# Editing a minibinder against a Stage 0 sporulation protein A homolog

The starting design was a helical minibinder of 94 residues, set against a Stage 0 sporulation protein A homolog from Eubacteriales. Every structure and effect described here was computed, not measured.

Target sequence: MALIIITDDEPMNLRMTEFLLCKNGYDNIIKARSGEECLSFAPEADLILMDVMMPSMDGLQTFHRLRETGLDTPVVFLTSSEDEETLTEIEATGSDMVSKPFSPEELIASVRKALGEE

Starting binder sequence: SSFSLSPDEQEDLLFTIKQYLNVARENAKKGKSLDKLRAKYERMLREVNGLSDDQIRYVLDKVGLFNIDSEESLEELLESPEFKDFMDILEKYQ

Backbone model:
Amino acid sequence: MALIIITDDEPMNLRMTEFLLCKNGYDNIIKARSGEECLSFAPEADLILMDVMMPSMDGLQTFHRLRETGLDTPVVFLTSSEDEETLTEIEATGSDMVSKPFSPEELIASVRKALGEE
Amino acid sequence: SSFSLSPDEQEDLLFTIKQYLNVARENAKKGKSLDKLRAKYERMLREVNGLSDDQIRYVLDKVGLFNIDSEESLEELLESPEFKDFMDILEKYQ
């Protein structure tokens, strides 16, 4: 059972994403409320779903710290920001992204792709 | 009525609406238009939530955010009694 971290500073977003994952058979989930929490759980994770816009340490900063520590854990960014600079930075990471609001199909397709379950 | 949904369907609809509102707040804070967001939201109401055209029209009348041009105008709508009454109805089946 793949271990998935969901990272988002807003509790409602964590619950919504967890709900969709569980409905689709992904029920091994850690909810992280900050980039720092995400980093602490990351060594055990098979996949990280990363909200971009978070206070203090945003999702891109968290991603770069993750890679600096030598972890190559797949990341899928969850973004509500469409400014060109942010989208370009996400693309440069080589990671997939899913725009909010997302359907179950959009989220699950990205999760399956990132886990190599296609 | 044309808006008769099962409890599970109401829960799914509530989740779609809450996602839309969260993104709308973020866009409003940045001064970004809600047009593309609303188009995707309407598509999700039809394709994910299975709503009819009449049901979609009803939801957009309550949570379409058509005249929002600032964070202030969004917050005014979110504080309105009509909006709160609509959300309360959906949340009764949680």
């Amino acid at each position: 059972m793949a271990l998935i971290i969901i990272t988002d500073d807003e509790p409602m977003n964590l619950r919504m994403t967890e709900f969709l994952l569980c409905k689709n058979g992904y029920d091994n989930i850690i909810k992280a409320r900050s980039g720092e929490e995400c980093l602490s759980f990351a060594p055990e994770a098979d996949l990280i779903l990363m909200d971009v816009m978070m206070p203090s340490m945003d999702g891109l900063q968290t991603f770069h710290r993750l890679r600096e520590t030598g972890l190559d854990t797949p990341v899928v960014f969850l973004t509500s920001s469409e400014d060109e600079e942010t989208l370009t930075e996400i693309e440069a990471t080589g990671s997939d992204m899913v725009s909010k609001p997302f359907s179950p199909e959009e989220l699950i397709a990205s999760v399956r792709k990132a886990l190599g379950e296609e | 009525s044309s808006f008769s949904l099962s409890p599970d369907e109401q829960e799914d609809l509530l989740f779609t609406i809450k996602q839309y509102l969260n993104v709308a707040r973020e866009n409003a804070k940045k001064g970004k238009s809600l047009d593309k967001l609303r188009a995707k939201y309407e598509r999700m109401l039809r394709e994910v939530n299975g709503l009819s055209d009449d049901q979609i029209r009803y939801v957009l009348d309550k949570v379409g955010l058509f005249n929002i041009d600032s964070e202030e105008s969004l917050e005014e709508l979110l504080e309105s009694p009509e909006f709160k009454d609509f959300m309360d109805i959906l949340e009764k089946y949680q």

Binder helix 1 lay across a nonpolar patch formed by target Met12, Met16 and Phe19, with target Lys23 at its edge. Binder helices 1 and 2 both met the stretch from target Ser99 to Ser103, which offered a proline ring for packing and backbone groups for hydrogen bonding.

Each variant was made from the parent sequence, meaning the best design so far, and compared with it. Its edits were carried forward only if it improved on that parent. Residues belong to the binder unless marked as the target's.

## Variant 1

Lys30 to Thr, Lys32 to Ser and Lys40 to Asn removed three positive charges. Lys30 in helix 1 had grazed target Met53 and Ser81, and loop residue Lys32 had paired with target Glu82. Lys40 in helix 2 had hydrogen-bonded to the backbone of target Ser99 and Pro101 and formed a salt bridge with target Glu106.

The predicted hold on the target was looser, and no reliable pose emerged. Short neutral side chains probably could not replace the lysines' polar contacts, though no single edit could be blamed.

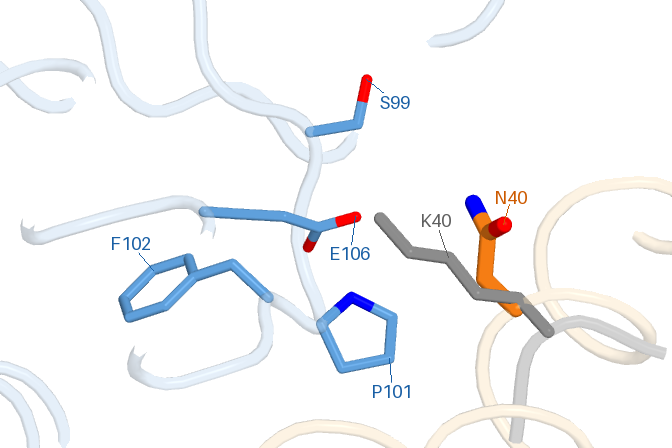
Lys40 to Asn beside target Ser99, Pro101, Phe102 and Glu106, with the old side chain gray, the new one orange and target residues blue. Here and below, any dashes link polar atoms that lie close in one sampled model; only those that persist from model to model count as bonds in the text.

## Variant 2

Glu71 to Asp shortened a loop residue that had no consistent contact with the target.

Computed binding decreased, and the binder could not be placed with confidence. The contacts did not explain why.

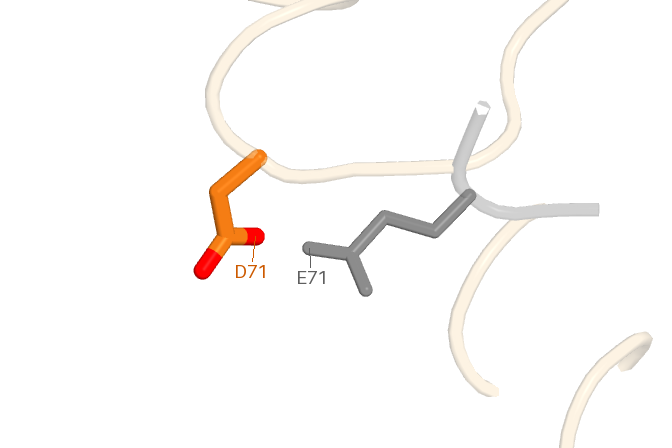
Glu71 to Asp, laid onto the parent's pose, with no target residue close enough to draw.

## Variant 3

Asp12 to Pro and Phe15 to Leu both fell in helix 1. Asp12 had formed a salt bridge with target Lys23, while Phe15 had rested against target Met16 and Phe19.

Predicted affinity turned out lower, with no dependable pose. Proline lacks both a charge and the backbone NH that a helix uses, so it was a plausible cause, although the leucine may have contributed.

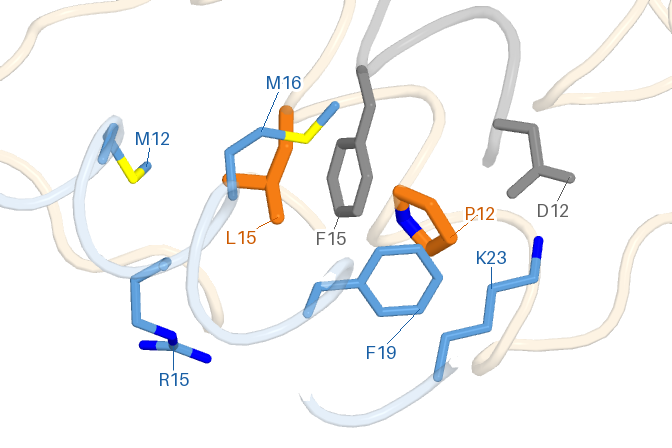
Phe15 to Leu and Asp12 to Pro, with target Met12, Arg15, Met16, Phe19 and Lys23.

## Variant 4

Phe15 to Ile changed the residue facing target Met16 and Phe19. Asn22 to Leu, also in helix 1, replaced a hydrogen-bond partner of target Asn13.

The modelled interface was better, and both edits were kept. Ile15 retained the phenylalanine's partners, while Leu22 packed against target Glu10 and Met12. Extending the nonpolar face toward that methionine may have been worth more than a hydrogen bond competing with water, but neither edit was tested alone.

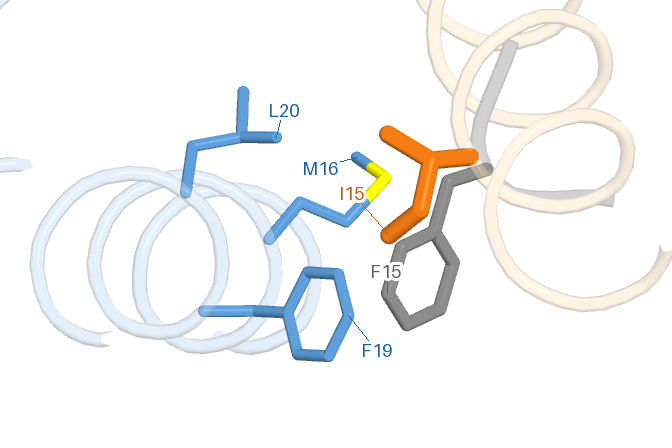
Phe15 to Ile, with target Met16, Phe19 and Leu20.

## Variant 5

Lys32 to Ile altered a loop residue that now only brushed target Ser81, Glu82 and Asp83. Lys40 to Ile replaced the side chain bonded to target Ser99, Pro101 and Glu106.

The binder was predicted to bind far less readily, and its placement became uncertain. An isoleucine side chain cannot donate hydrogen bonds, so losing the Lys40 amine seemed the likelier cause.

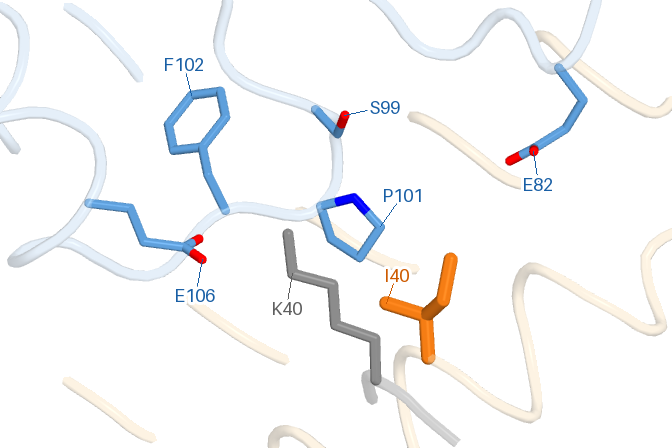
Lys40 to Ile, with target Glu82, Ser99, Pro101, Phe102 and Glu106.

## Variant 6

Lys36 to Arg in helix 2 and Asp54 to Ser in helix 3 changed residues without lasting target contacts.

The predicted hold stayed about as it was, so the parent sequence stood. Neither new residue engaged the target, which probably explained the tolerance, although Leu78 picked up a contact with target Met12.

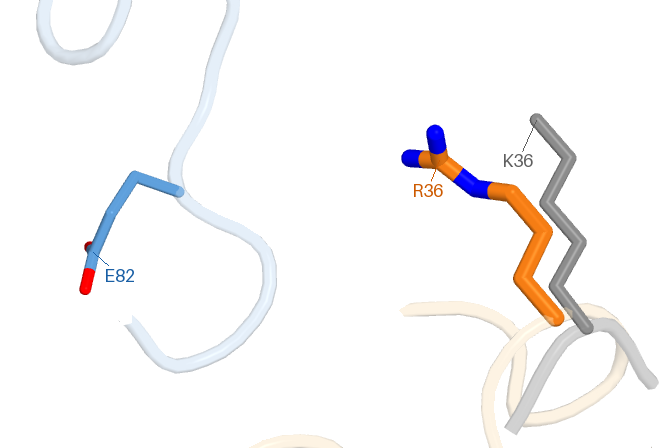
Lys36 to Arg, with target Glu82.

## Variant 7

Helix 1 received Glu11 to Gln, Gln19 to Leu and Val23 to Thr. Glu11 had touched target Phe19, and Val23 had touched target Lys100. Gln19 had packed against target Met16 and Pro101 while hydrogen-bonding to the backbone of target Phe102.

Computed binding fell sharply, leaving no trustworthy pose. Leucine may have left a target backbone group covered but without a partner, though the other edits could have shared the cost.

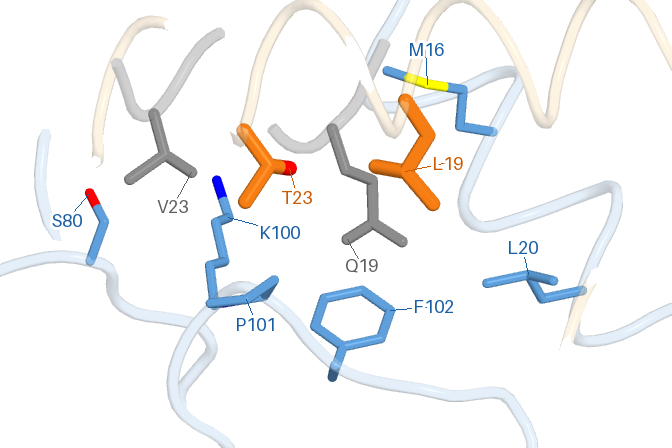
Gln19 to Leu and Val23 to Thr, with target Met16, Leu20, Ser80, Lys100, Pro101 and Phe102.

## Variant 8

Glu72 to Ala lay in a loop, Leu74 to Ile in helix 4 and Glu82 to Ile in helix 5. None of the old residues had touched the target consistently.

Predicted affinity came out higher, and all three edits were carried forward. Ile74 and Glu75 now packed against target Met12, and Glu75 formed a salt bridge with target Arg15. Ala72 and Ile82 made no stable contact. The gain probably came from drawing helix 4 into the interface, whichever edit brought that about.

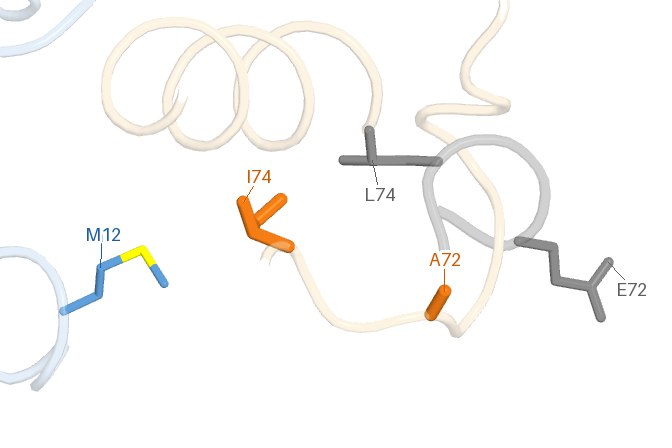
Leu74 to Ile and Glu72 to Ala, with target Met12 and the old binder laid onto the new pose.

## Variant 9

Asp12 to Trp replaced the salt-bridge partner of target Lys23. Gln19 to Leu again changed the residue contacting target Met16, Pro101 and Phe102.

The modelled interface was far worse, and no convincing pose was found. Both edits removed polar partners, suggesting that nonpolar bulk could not stand in for these specific bonds.

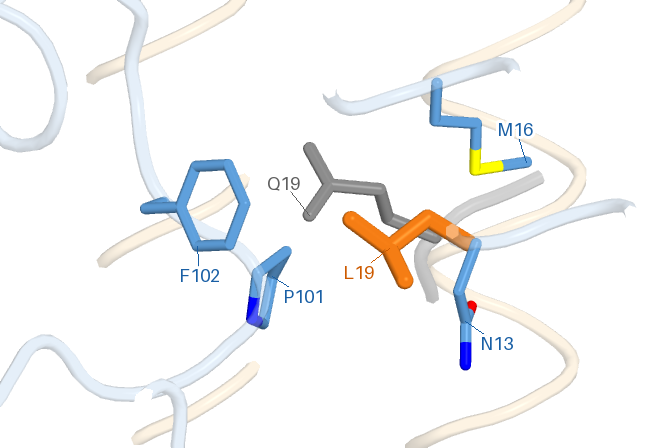
Gln19 to Leu, with target Asn13, Met16, Pro101 and Phe102.

## Variant 10

Asp8 to Leu, Glu11 to Arg and Glu26 to Asp changed three acids along helix 1. Asp8 had skimmed target Lys23, Glu11 had leaned on target Phe19, and Glu26 had hydrogen-bonded to target Ser80.

The binder was expected to bind much less readily and could not be positioned reliably. A more positive surface may have repelled target Lys23, and the shorter Asp26 may have fallen short of target Ser80.

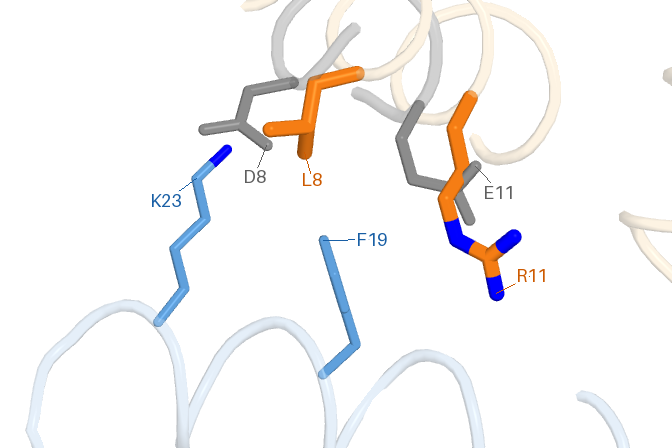
Glu11 to Arg and Asp8 to Leu, laid onto the parent's pose, with target Phe19 and Lys23.

## Variant 11

Lys18 to Gly removed a helix 1 side chain that had lain against target Met12 and Met16.

The predicted hold became far tighter, and the edit was kept. The pose shifted, with Gly18 just grazing target Met16. Ile15 reached target Leu20, while target Lys23 gained a backbone hydrogen bond from Asp8 and a salt bridge from Glu11. Lys32 lost its bond to target Ser81, and Lys40 lost bonds to target Ser99 and Glu106.

Glycine usually destabilizes a helix, but here removing a long side chain probably let the helix settle better onto the methionine patch. A residue can make contacts and still be in the way.

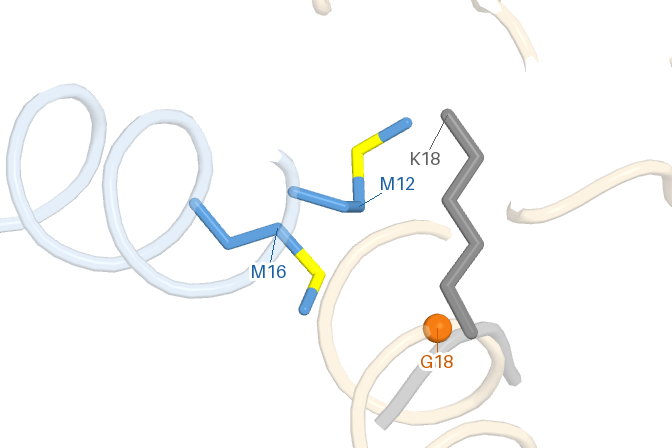
Lys18 to Gly, with target Met12 and Met16.

## Variant 12

Tyr41 to Phe changed a helix 2 residue with no regular target contact. Ser70 to Pro changed a loop residue whose backbone had hydrogen-bonded to target Arg15.

Computed binding dropped steeply. Neither new residue engaged the target, and the bonds from Asp8 and Glu11 to target Lys23 disappeared, although Lys40 regained target Glu106. Proline may have reshaped the loop, or the tyrosine hydroxyl may have mattered within the binder.

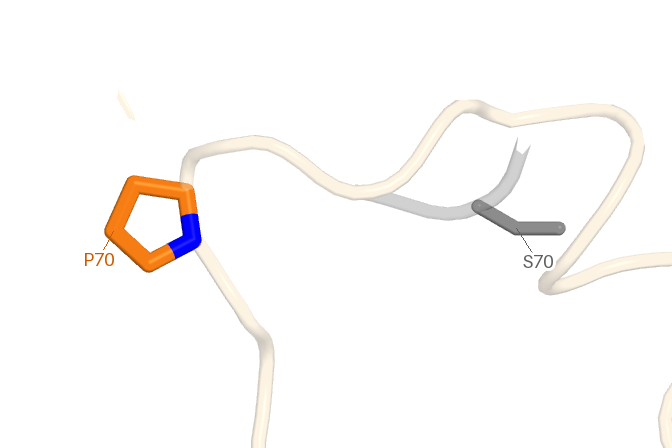
Ser70 to Pro, with the old binder laid onto the new pose and no target residue close enough to draw.

## Variant 13

Lys36 to Gln and Lys40 to Leu neutralized two helix 2 residues. Lys36 had lightly touched target Glu82, and Lys40 had packed against target Pro101 and bonded to its backbone.

Predicted affinity was far lower. Leu40 kept the packing without the hydrogen bond, and Gln36 made no lasting contact. The pose shifted, separating Ile15 from target Leu20 and Glu11 from target Phe19. Packing alone at position 40 seemed insufficient to hold the alignment.

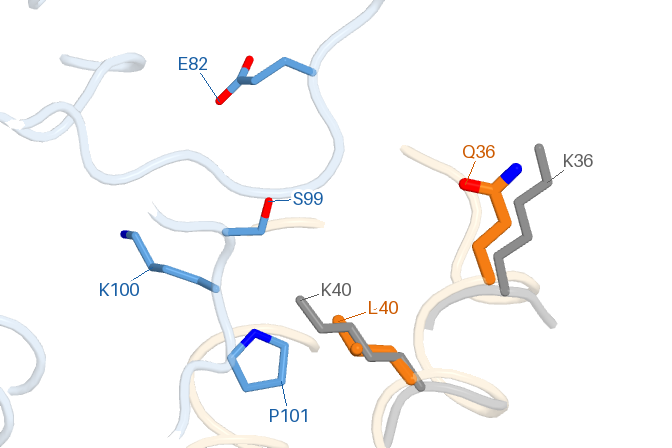
Lys40 to Leu and Lys36 to Gln, with target Glu82, Ser99, Lys100 and Pro101.

## Variant 14

Leu22 to Phe enlarged the residue resting on target Glu10, Met12 and Asn13. Lys40 to Gly removed the side chain bonded to target Pro101.

The modelled interface was much poorer. Phe22 kept the leucine's partners and added target Met16, but Gly40 lost contact, and helix 4 gave up some packing. The result fitted a need for Lys40, though crowding by the ring remained possible.

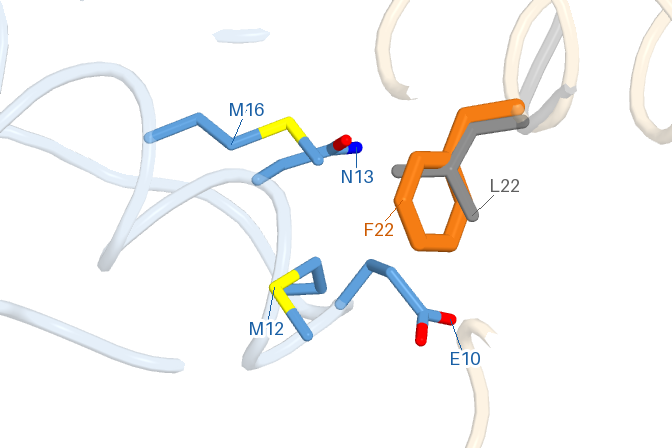
Leu22 to Phe, with target Glu10, Met12, Asn13 and Met16.

## Variant 15

Glu71 to Lys reversed the charge of a loop residue that now just reached target Arg15.

The binder was predicted to bind far less readily. Lys71 made no persistent contact. Repulsion from the arginine was plausible, but aspartate had also hurt here while keeping the charge, so side-chain length or loop shape may have mattered too.

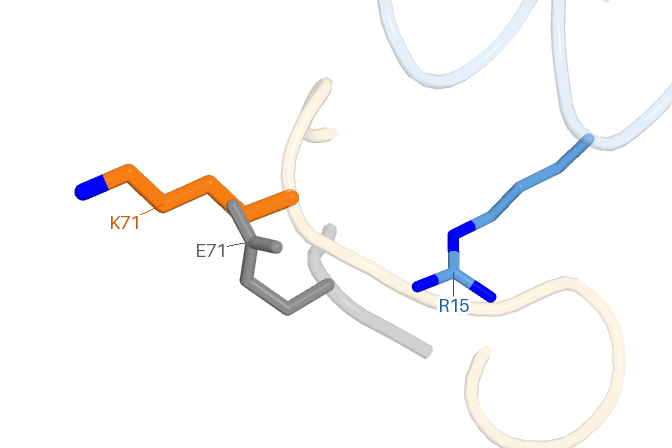
Glu71 to Lys, with target Arg15.

## Variant 16

Gly18 to Ala added a methyl group where the binder grazed target Met16. Glu79 to Gln changed a helix 4 residue without a stable target contact.

The predicted hold was far looser. Ala18 packed against target Met16, while Ile74 lost target Arg15. Even a methyl may have hindered a close fit, consistent with the benefit of removing Lys18, although the effect of Gln79 was not separated out.

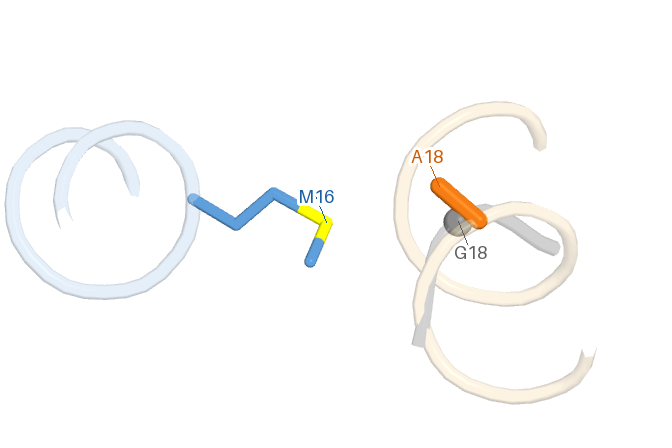
Gly18 to Ala, with target Met16.

## Variant 17

Tyr20 to Trp enlarged a helix 1 ring in glancing contact with target Pro101.

Computed binding decreased greatly. Trp20 found no steady partner, Ile74 left target Arg15 and Met16, and Asp8 lost its backbone bond to target Lys23. The larger ring may have disturbed how the binder's own helices packed, moving distant contacts.

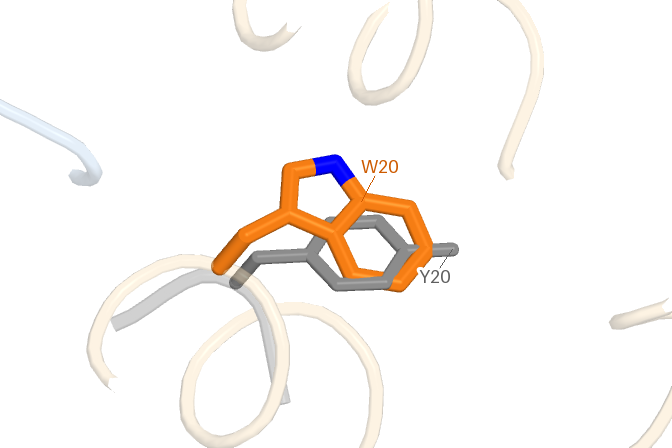
Tyr20 to Trp, with no target residue close enough to draw.

## Variant 18

Glu75 to Met and Leu77 to Ala changed helix 4, where the old residues had packed against target Phe19 and Met12, respectively.

Predicted affinity ended up much lower. Both contacts vanished and the pose shifted, bringing Phe86 onto target Met16 and Met87 onto target Met12, while Ser70 lost target Arg15. The new packing apparently did not make up for the support of helix 4.

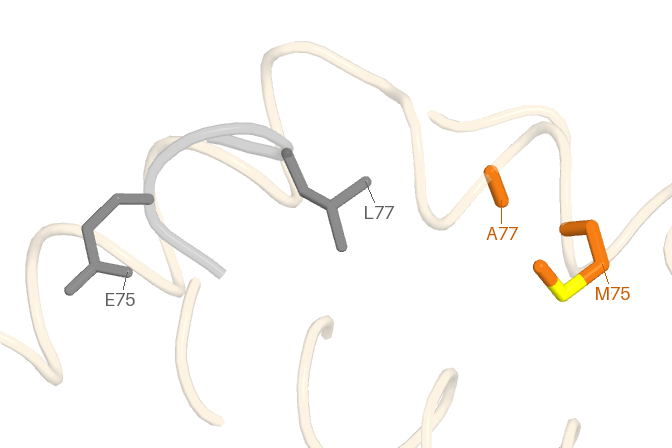
Glu75 to Met and Leu77 to Ala, with the old binder laid onto the new pose and no target residue close enough to draw.

## Variant 19

Thr16 to Leu changed a helix 1 residue with no consistent target contact. Met44 to Leu changed a helix 2 residue lying against target Pro101 and Phe102.

The modelled interface was better, and both edits were kept. Leu44 preserved the methionine's contacts, and Leu16 brushed target Phe102. Together they may have given that loop a better nonpolar seat, and leucine also favors a helix more than threonine does. Ile15 gained packing against target Phe19, but it had done so in several poorer variants too.

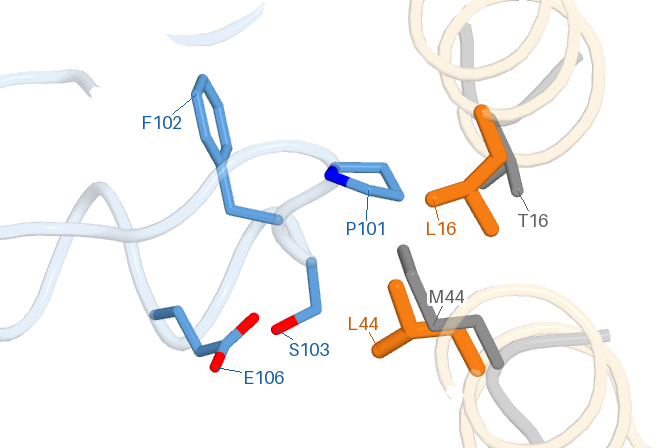
Met44 to Leu and Thr16 to Leu, with target Pro101, Phe102, Ser103 and Glu106.

## The resulting design

Variant 19 was the best overall, with predicted binding far better than at the start. It carried Phe15 to Ile, Thr16 to Leu, Lys18 to Gly, Asn22 to Leu, Met44 to Leu, Glu72 to Ala, Leu74 to Ile and Glu82 to Ile, and its interface was modelled with confidence.

Final binder sequence: SSFSLSPDEQEDLLILIGQYLLVARENAKKGKSLDKLRAKYERLLREVNGLSDDQIRYVLDKVGLFNIDSEASIEELLESPIFKDFMDILEKYQ

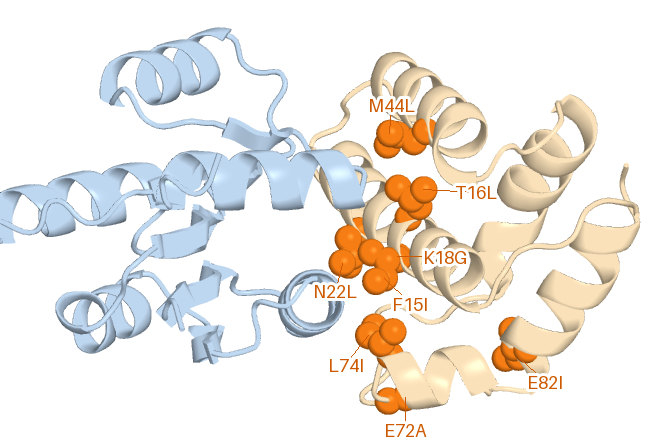
The whole final complex, with the target pale blue, the binder pale orange and side chains that differ from the start as orange spheres.

## What this target wanted from a binder

The predictions favored a close, nonpolar fit over target Met12, Met16, Phe19 and Leu20. Aliphatic side chains at binder positions 15, 22, 74 and 77 supplied it, helped by packing from Glu75. Glycine at position 18 appeared to make room for that fit and was the only improvement traced to a single edit.

Around target Pro101 and Phe102, the predictions favored long polar side chains that could bond to the backbone, Gln19 and Lys40, with leucines at positions 16, 37 and 44 alongside. Every variant replacing Gln19 or Lys40 fared worse, though always with other edits present. The salt bridge to target Glu106 appeared dispensable. At the edges, the favored designs kept acids at positions 8, 11 and 12 facing target Lys23, Glu26 by target Ser80, and Ser70 and Glu71 near target Arg15.

The predictions argued against added bulk at positions 18 and 20, shortening Glu71 or reversing its charge, and trimming the contact face of helix 4. With less certainty about the individual edits, they also argued against proline at positions 12 and 70 and nonpolar replacements for Gln19 or Lys40.